# Designing a minibinder for a thioredoxin family protein

The target is a thioredoxin family protein from the Acinetobacter calcoaceticus/baumannii complex.

Target sequence: MGLYISEPAQTKRTLTLYSSTVCSPCKTIKPILEKQMLGRVTEYHVLTIDPNNIEPEIKKQFEEAGVTQVPTLICKEDGKEVGRLSGYSGVRPLLDVLKAWEVI

Starting minibinder sequence: NNHLLLKKLKKKLKKLLKKLKKDFKDYKKAVKKYGPGTEPAANANLRYVMAYWDVMEALQQIAENSGGKGKLKLLHQ

A model of the two together, with the target as the first chain:
């Protein structure tokens, strides 16, 4: 009975924002995402390239993800990418994507 | 083999420098055409920064393999 009553496995989602310090839309999207992701189960990460302070590990992560545009959002479920959004076209398209990914 | 690696690294560096020059030029054009901070300018900046870092990584690898002269002697023992 006890082993038969188990909690269902939960999907672990991560949301990663790829950003740059010279990107004005990135500055717009960051506070929106911080507000939306506060207190959520989905882990939220920000990777920011600073042209004046280049960090090899951040460069490597951009390359591994194939990110060539900023801002870019990537959602993963259990370590596998399920979607990405490049660019910023306003709050409504952003929120629609976050809802579709079930991160909000 | 350091000599073969150094030759390959220096050839790679020449290609990376050519790309860096192009990406910097494209970034300056995007800033002039679209304005700083816009998506086109930021995306061109990203290409330039990645190219710049590629050059720096190649230079670091060349330095690491050029400073190993004493180790090459020991390896031939």
């Amino acid at each position: 009975m006890g082993l038969y009553i188990s909690e269902p496995a939960q999907t672990k989602r991560t949301l990663t924002l790829y950003s740059s310090t010279v990107c004005s839309p990135c500055k717009t999207i960051k506070p929106i995402l911080e507000k939306q992701m506060l207190g959520r189960v989905t882990e939220y990460h920000v990777l920011t390239i600073d042209p004046n302070n280049i960090e090899p590990e951040i460069k490597k992560q951009f390359e591994e993800a194939g990110v060539t545009q900023v801002p870019t959002l990537i959602c993963k479920e259990d370590g596998k990418e399920v979607g990405r959004l490049s660019g910023y076209s306003g709050v409504r398209p952003l929120l629609d994507v976050l809802k579709a990914w079930e991160v909000i | 083999n350091n000599h073969l690696l150094l030759k390959k690294l220096k050839k790679k560096l020449k290609k990376l420098l050519k790309k860096l020059k192009k990406d910097f030029k494209d970034y300056k054009k995007a800033v002039k055409k679209y304005g700083p901070g816009t998506e086109p300018a930021a995306n061109a900046n990203l290409r330039y920064v990645m190219a710049y870092w590629d050059v720096m990584e190649a230079l670091q690898q060349i330095a690491e393999n050029s400073g190993g002269k004493g180790k090459l002697k020991l390896l031939h023992q």

All structures and outcomes here are predicted by a model, and none has been checked by experiment.

## 1. What does N45I + Y52W do to the starting design?

Predicted affinity decreases sharply. Both swaps lie in the binder's second helix. N45 rests against V22 in a target loop, whereas I45 turns to target P51. Binder Y52 touches target I54, but the bulkier W52 finds no lasting partner. Adding hydrophobic bulk thus moves one contact and removes another, and small gains elsewhere do not compensate. Either swap could be responsible. The starting design remains the current lead, the best design so far and the basis for the next mutant.

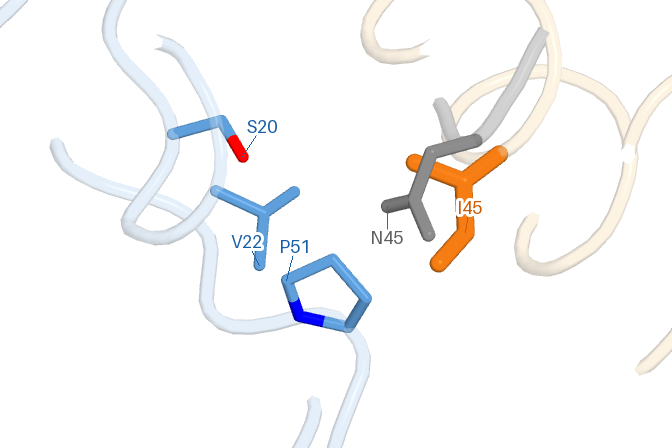
N45I near target S20, V22 and P51, with the old side chain in gray, the new one in orange and target residues in blue. Each close-up shows one of several predicted models, with close polar atoms joined by dashes; a bond that most other predictions lack is treated as absent in the text.

## 2. How does V49L + Y52M compare?

This mutant is predicted to bind worse than the current lead. Binder L49 meets the same target loop residues as V49, P51 and I54, so its extra carbon reaches nothing new. M52, like tryptophan before it, fails to keep the tyrosine's contact with target I54. Nearby, binder L46 trades target Q69 for target I49. Losing the Y52 contact may be the cost, though a poorer fit of leucine at 49 is also possible. Neither swap is kept.

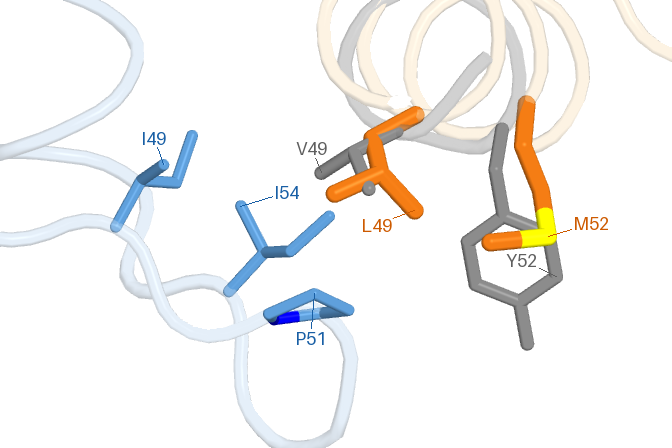
V49L + Y52M beside target I49, P51 and I54.

## 3. What happens with A42G + L46G?

Predicted affinity is far lower, and the model cannot settle on a placement for the binder. In the current lead, A42 sits against target C23, and L46 lies among target F62, T68 and Q69. Glycine removes both nonpolar side chains from successive turns of the binding helix, and it also tends to destabilize helices. Either effect could account for the result, and the lead stands.

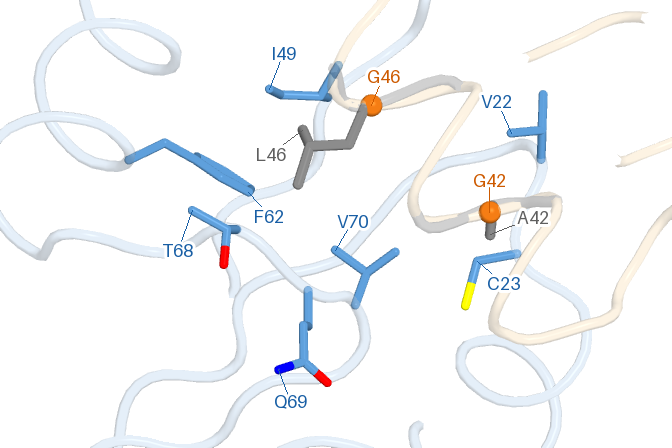
A42G + L46G laid onto the earlier design's pose, with target V22, C23, I49, F62, T68, Q69 and V70.

## 4. What is the effect of L46M + V49L?

The mutant is predicted to bind much more weakly, with no reliable bound arrangement. Both positions stay hydrophobic, but their shapes change. Methionine replaces the branched leucine beside target F62 with a flexible, unbranched chain, while leucine lengthens the side chain facing target P51 and I54. This suggests that shape matters here as well as hydrophobicity, although the two swaps cannot be judged separately. Both are dropped.

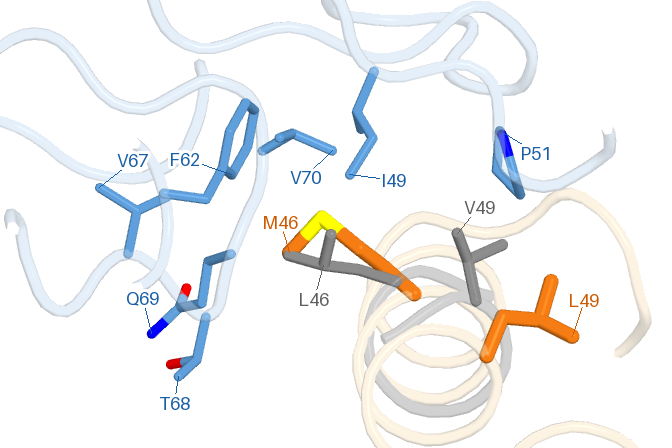
L46M + V49L with target I49, P51, F62, V67, T68, Q69 and V70.

## 5. How does N43S + W53F fare?

Predicted affinity increases. Binder S43 does what N43 does with a shorter side chain, touching target Q69 and hydrogen bonding to the backbone of target V70. Likewise, F53 keeps the tryptophan's contacts with target I54, P56 and K59 using a smaller ring.

The contacts that change are elsewhere. Binder G37 adds a hydrogen bond to target S24, and A42 reaches target V22. Binder E39 lets go of target P25 and the Y88 backbone and bonds to Q69 instead. The smaller side chains may let the helix settle more snugly, though neither swap can be credited alone. This mutant becomes the current lead.

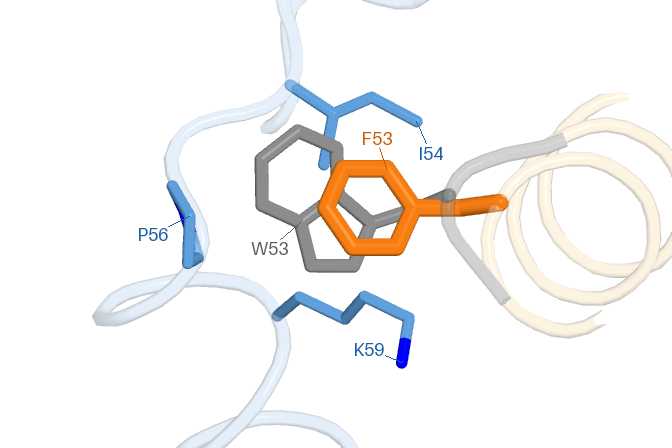
W53F beside target I54, P56 and K59.

## 6. What follows from S43A + R47E?

Predicted affinity falls steeply, and the binder's position becomes uncertain. In the current lead, S43 bonds to the backbone of target V70, while R47 lies along target T68 and bonds to its backbone. Alanine has no hydroxyl to offer, and glutamate reverses the arginine's charge and cannot normally donate a hydrogen bond. Giving up both links to this target loop at once plausibly explains the loss, so neither swap goes forward.

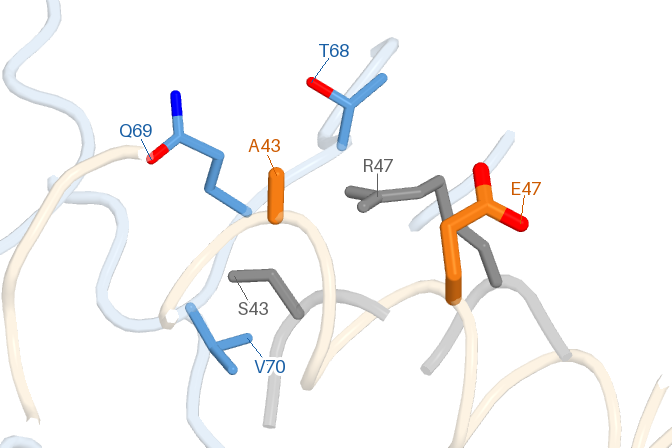
S43A + R47E next to target T68, Q69 and V70.

## 7. What does E39Q + M50F change?

This mutant is predicted to bind better. Binder Q39 keeps the glutamate's hydrogen bond to target Q69 and its contact with G87, without the negative charge. At binder position 50, methionine touches K59 and E63 on a target helix. Phenylalanine keeps these and also reaches target I49 and F62.

A flat, rigid ring suits such a nonpolar patch, so the broader packing is a likely source of the gain, though removing the charge at 39 may contribute. Both swaps join N43S and W53F in the current lead.

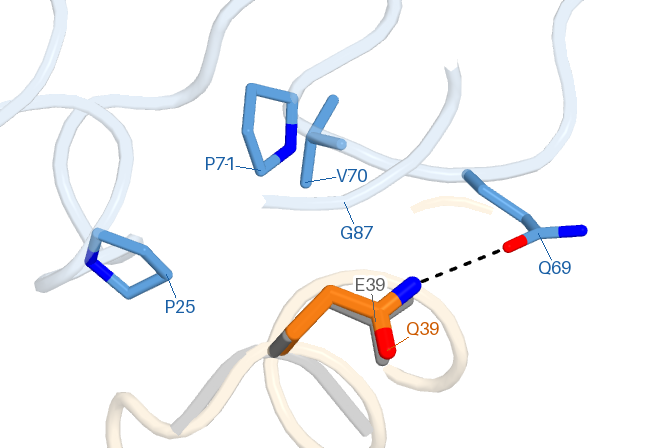
E39Q among target P25, Q69, V70, P71 and G87.

## 8. What comes of A42G + R47Y?

Predicted affinity is much lower than for the current lead. The methyl group of binder A42 nestles against target V22 and C23, whereas G42 only grazes V22 and V70. Y47 still lies against target T68 but lacks the arginine's backbone hydrogen bond, and binder F50 loses target E63. Both mutants carrying G42 fare very poorly, which points to the missing methyl group, but each has a second swap. The lead is unchanged.

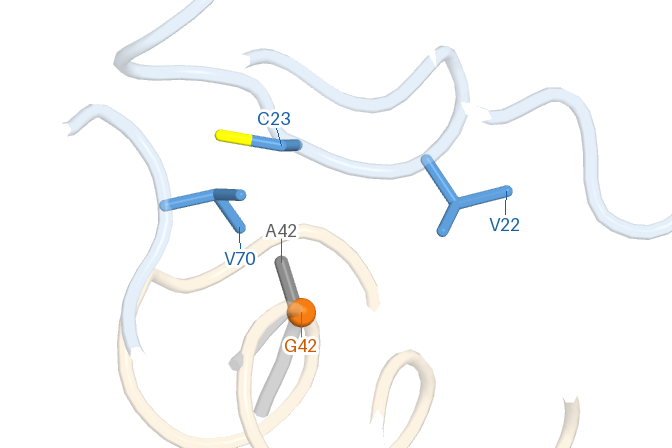
A42G near target V22, C23 and V70.

## 9. Where does K18I + V49S leave the design?

Predicted affinity is about the same. Position 18 is in the binder's first helix and has no stable contact with the target as either lysine or isoleucine. Binder V49 touches target I54, while the smaller S49 touches P51. Neighboring side chains adjust, with binder F50 picking up target I54 and N45 moving from target V22 to P51. That rearrangement may explain why a small polar residue is tolerated at 49. With no clear gain, the swaps are not adopted.

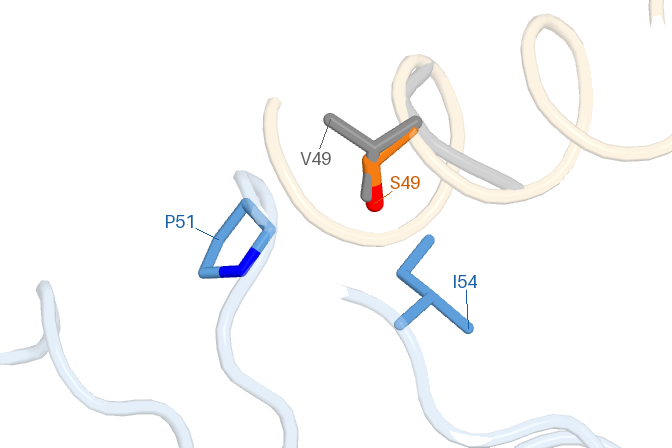
V49S beside target P51 and I54.

## 10. How does the design respond to A42L + D54E?

It is predicted to bind far worse, and no dependable complex emerges. Binder A42 sits close against target V22 and C23, where leucine probably has too little room. Binder D54 forms a salt bridge with target K59 but also lies near the negatively charged target E63. Glutamate keeps the charge and extends its reach, which could upset that balance. Crowding at 42 is the simpler explanation, though it is not isolated here. Both swaps are discarded.

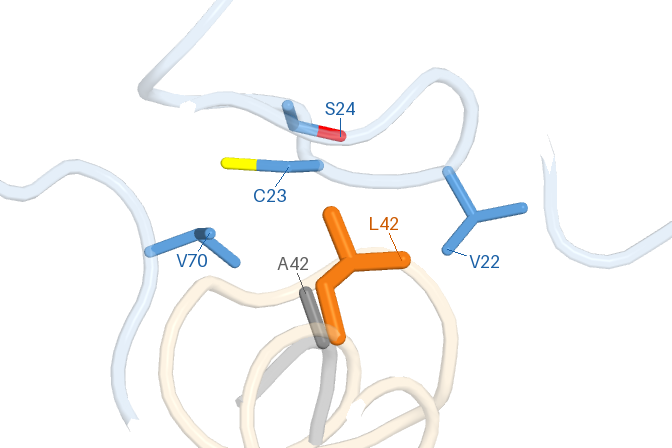
A42L laid onto the earlier design's pose, with target V22, C23, S24 and V70.

## 11. What is the result of Q39V + F53W?

Predicted affinity is essentially unchanged. Binder V39 cannot make the glutamine's hydrogen bond to target Q69, but it keeps G87 and adds a nonpolar contact with P25. Binder G37 also loses a hydrogen bond to target S24. W53 covers the same target residues as F53, namely I54, P56 and K59. Position 39 appears able to trade polar contact for packing, and either ring seems workable at 53. The current lead keeps Q39 and F53.

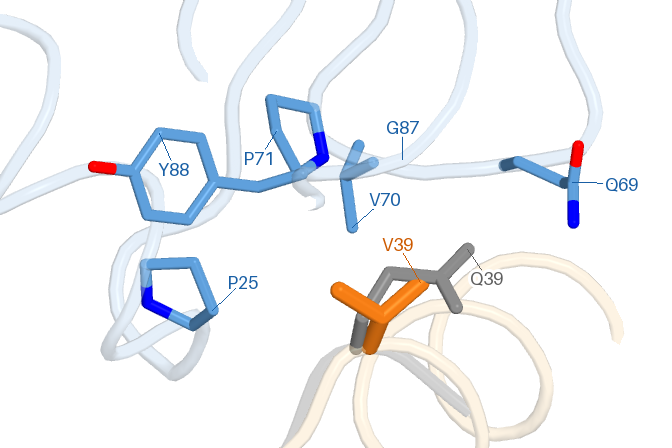
Q39V with target P25, Q69, V70, P71, G87 and Y88.

## 12. How does F50M + F53I perform?

The mutant is predicted to bind more weakly. Binder M50 retains only target K59, giving up I49, F62 and E63. Binder I53 still meets target I54 and K59 but falls short of P56. Binder L46 gains a contact with target Q69 and E57 a salt bridge with target K59, yet these do not make up the difference. The two aromatic rings seem to cover this surface better than the aliphatic pair, and both stay.

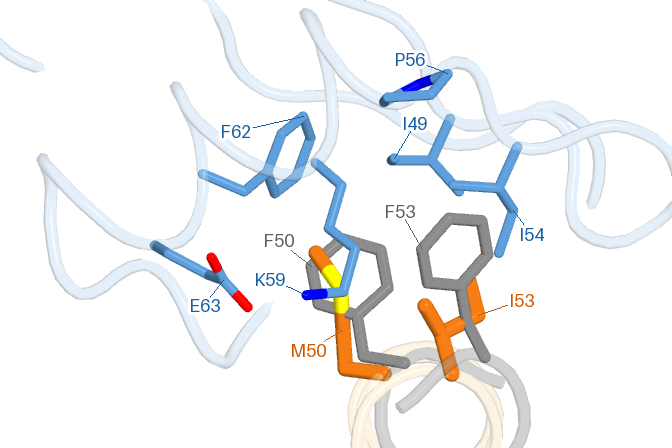
F50M + F53I against target I49, I54, P56, K59, F62 and E63.

## 13. What does R47N + D54S do?

Predicted affinity decreases. The short binder N47 scarcely reaches target T68 and loses the arginine's backbone hydrogen bond. Binder S54 replaces the salt bridge to target K59 with an ordinary hydrogen bond, and binder F50 slips away from target E63. Serine does remove the negative charge near E63, but any relief appears to be outweighed by the lost contacts. The current lead is retained.

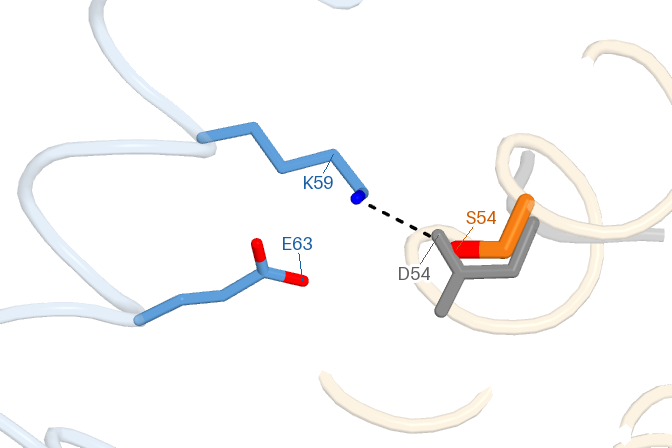
D54S near target K59 and E63.

## 14. What happens with Q39N + L46M?

Predicted affinity is lower. The shorter binder N39 bonds to the backbone of target V70 and leaves Q69 and G87. Binder M46 keeps target F62 and T68 but misses I49. Other links also go, including a hydrogen bond from binder G37 to target S24 and the packing of N45 with target V22 and R47 with target T68. Binder F50 gains target I54. These conservative swaps seem to loosen the fit along the helix, and neither is carried forward.

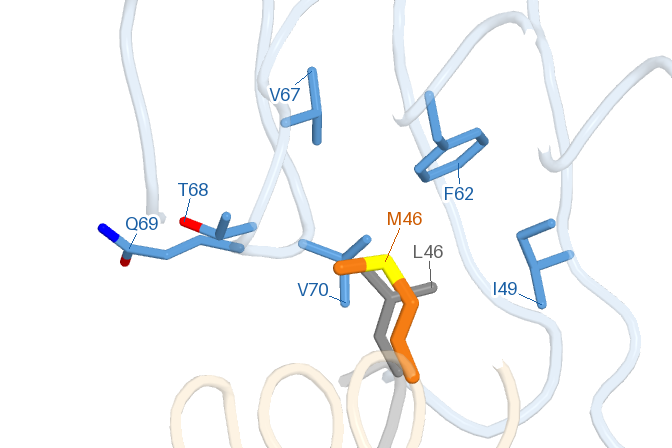
L46M among target I49, F62, V67, T68, Q69 and V70.

## 15. What is the effect of F50Y + F53E?

This mutant is predicted to bind much worse. Binder Y50 gains a hydrogen bond to the backbone of target V67 and keeps F62 and E63, but it leaves I49 and K59. Binder E53 loses target P56 and puts a charge beside the nonpolar target I54. The salt bridge from binder D54 to target K59 also disappears. The new hydrogen bond and minor contacts elsewhere seem a poor exchange for the packing of the two phenylalanines, which remain in the lead.

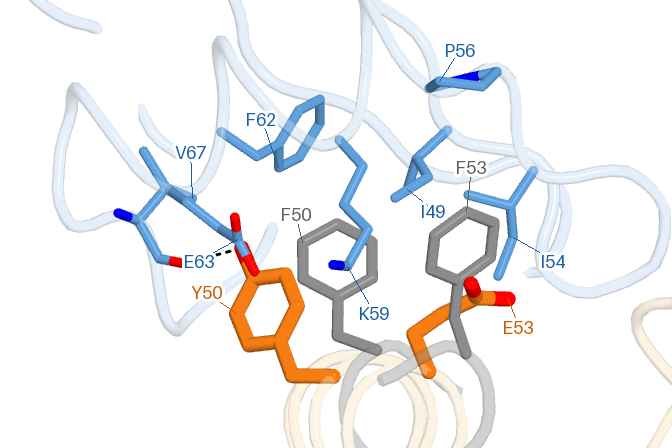
F50Y + F53E with target I49, I54, P56, K59, F62, E63 and V67.

## 16. How does A42F + L46M compare?

Predicted affinity drops greatly, and the model finds no convincing way to seat the binder. Phenylalanine puts a large ring where the binder's A42 methyl meets target V22 and C23, probably forcing the helix away. Methionine again replaces the leucine that touches target I49, F62 and T68. The loss is larger than with Q39N + L46M, which is consistent with an added penalty from bulk at 42. Neither swap is kept.

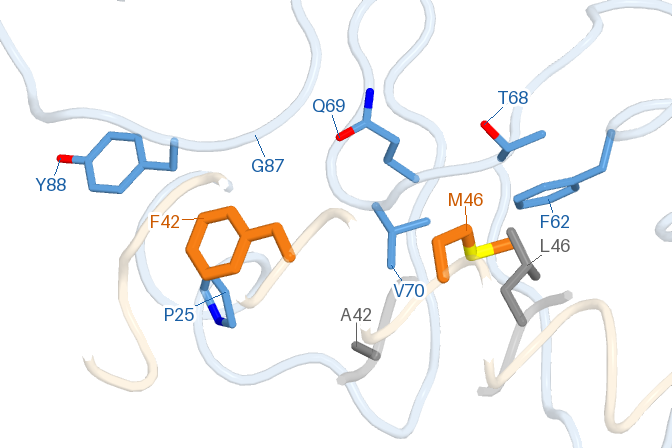
A42F + L46M with target P25, F62, T68, Q69, V70, G87 and Y88.

## 17. What does L46I + R47M change?

The mutant is predicted to bind about as tightly as the current lead. Binder I46 keeps target F62 and exchanges I49 and T68 for S20 and V70, so another branched side chain finds an alternative fit. Binder M47 lies along target T68 without a backbone hydrogen bond, and N45 loses target V22. The arginine's bond may therefore be dispensable when a long, flexible side chain preserves the packing, at least alongside I46. The lead stays as it is.

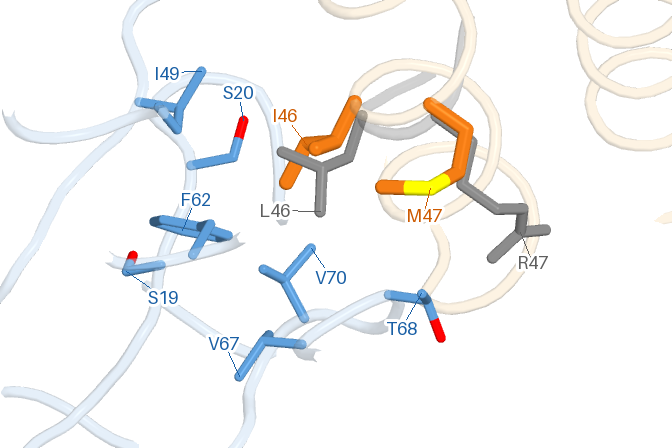
L46I + R47M near target S19, S20, I49, F62, V67, T68 and V70.

## What does this target want from a binder?

The best design overall is the mutant from trial 7, which carries E39Q + N43S + M50F + W53F. It is predicted to bind better than the starting design, and its interface is modelled with confidence.

Final minibinder sequence: NNHLLLKKLKKKLKKLLKKLKKDFKDYKKAVKKYGPGTQPAASANLRYVFAYFDVMEALQQIAENSGGKGKLKLLHQ

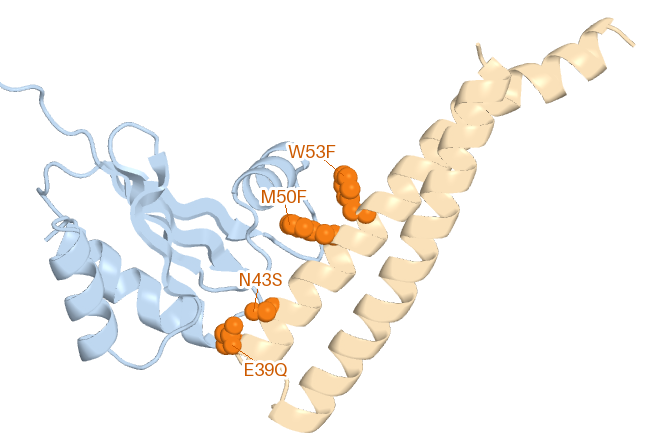
The whole final complex, with the target in pale blue, the binder in pale orange and the side chains that differ from the start as orange spheres.

Because the swaps come in pairs, preferences at single positions are inferences. The predictions favor a helix that carries the interface through binder positions 42, 46, 50 and 53. They favor alanine at 42 against target V22 and C23, and a branched hydrophobic residue, leucine or isoleucine, at 46 beside target F62. Phenylalanine suits 50, where it spans target I49, K59, F62 and E63, and an aromatic ring suits 53, over target I54, P56 and K59.

Around this core, the predictions favor a side chain at binder 43, such as serine, that can bond to the target V70 backbone, and aspartate at 54 paired with target K59. Arginine or methionine can serve at 47, and glutamine or valine at 39. Valine or serine fits at 49, and the binder's loop residue G37 bonds to target S24.

The predictions argue against glycine or bulky residues at 42, glycine or methionine at 46, and leucine at 49. They also disfavor exchanging the phenylalanines at 50 and 53 for aliphatic or more polar residues. Replacing N45 or Y52, or putting glutamate, asparagine or tyrosine at 47, likewise appears only in mutants with lower predicted affinity.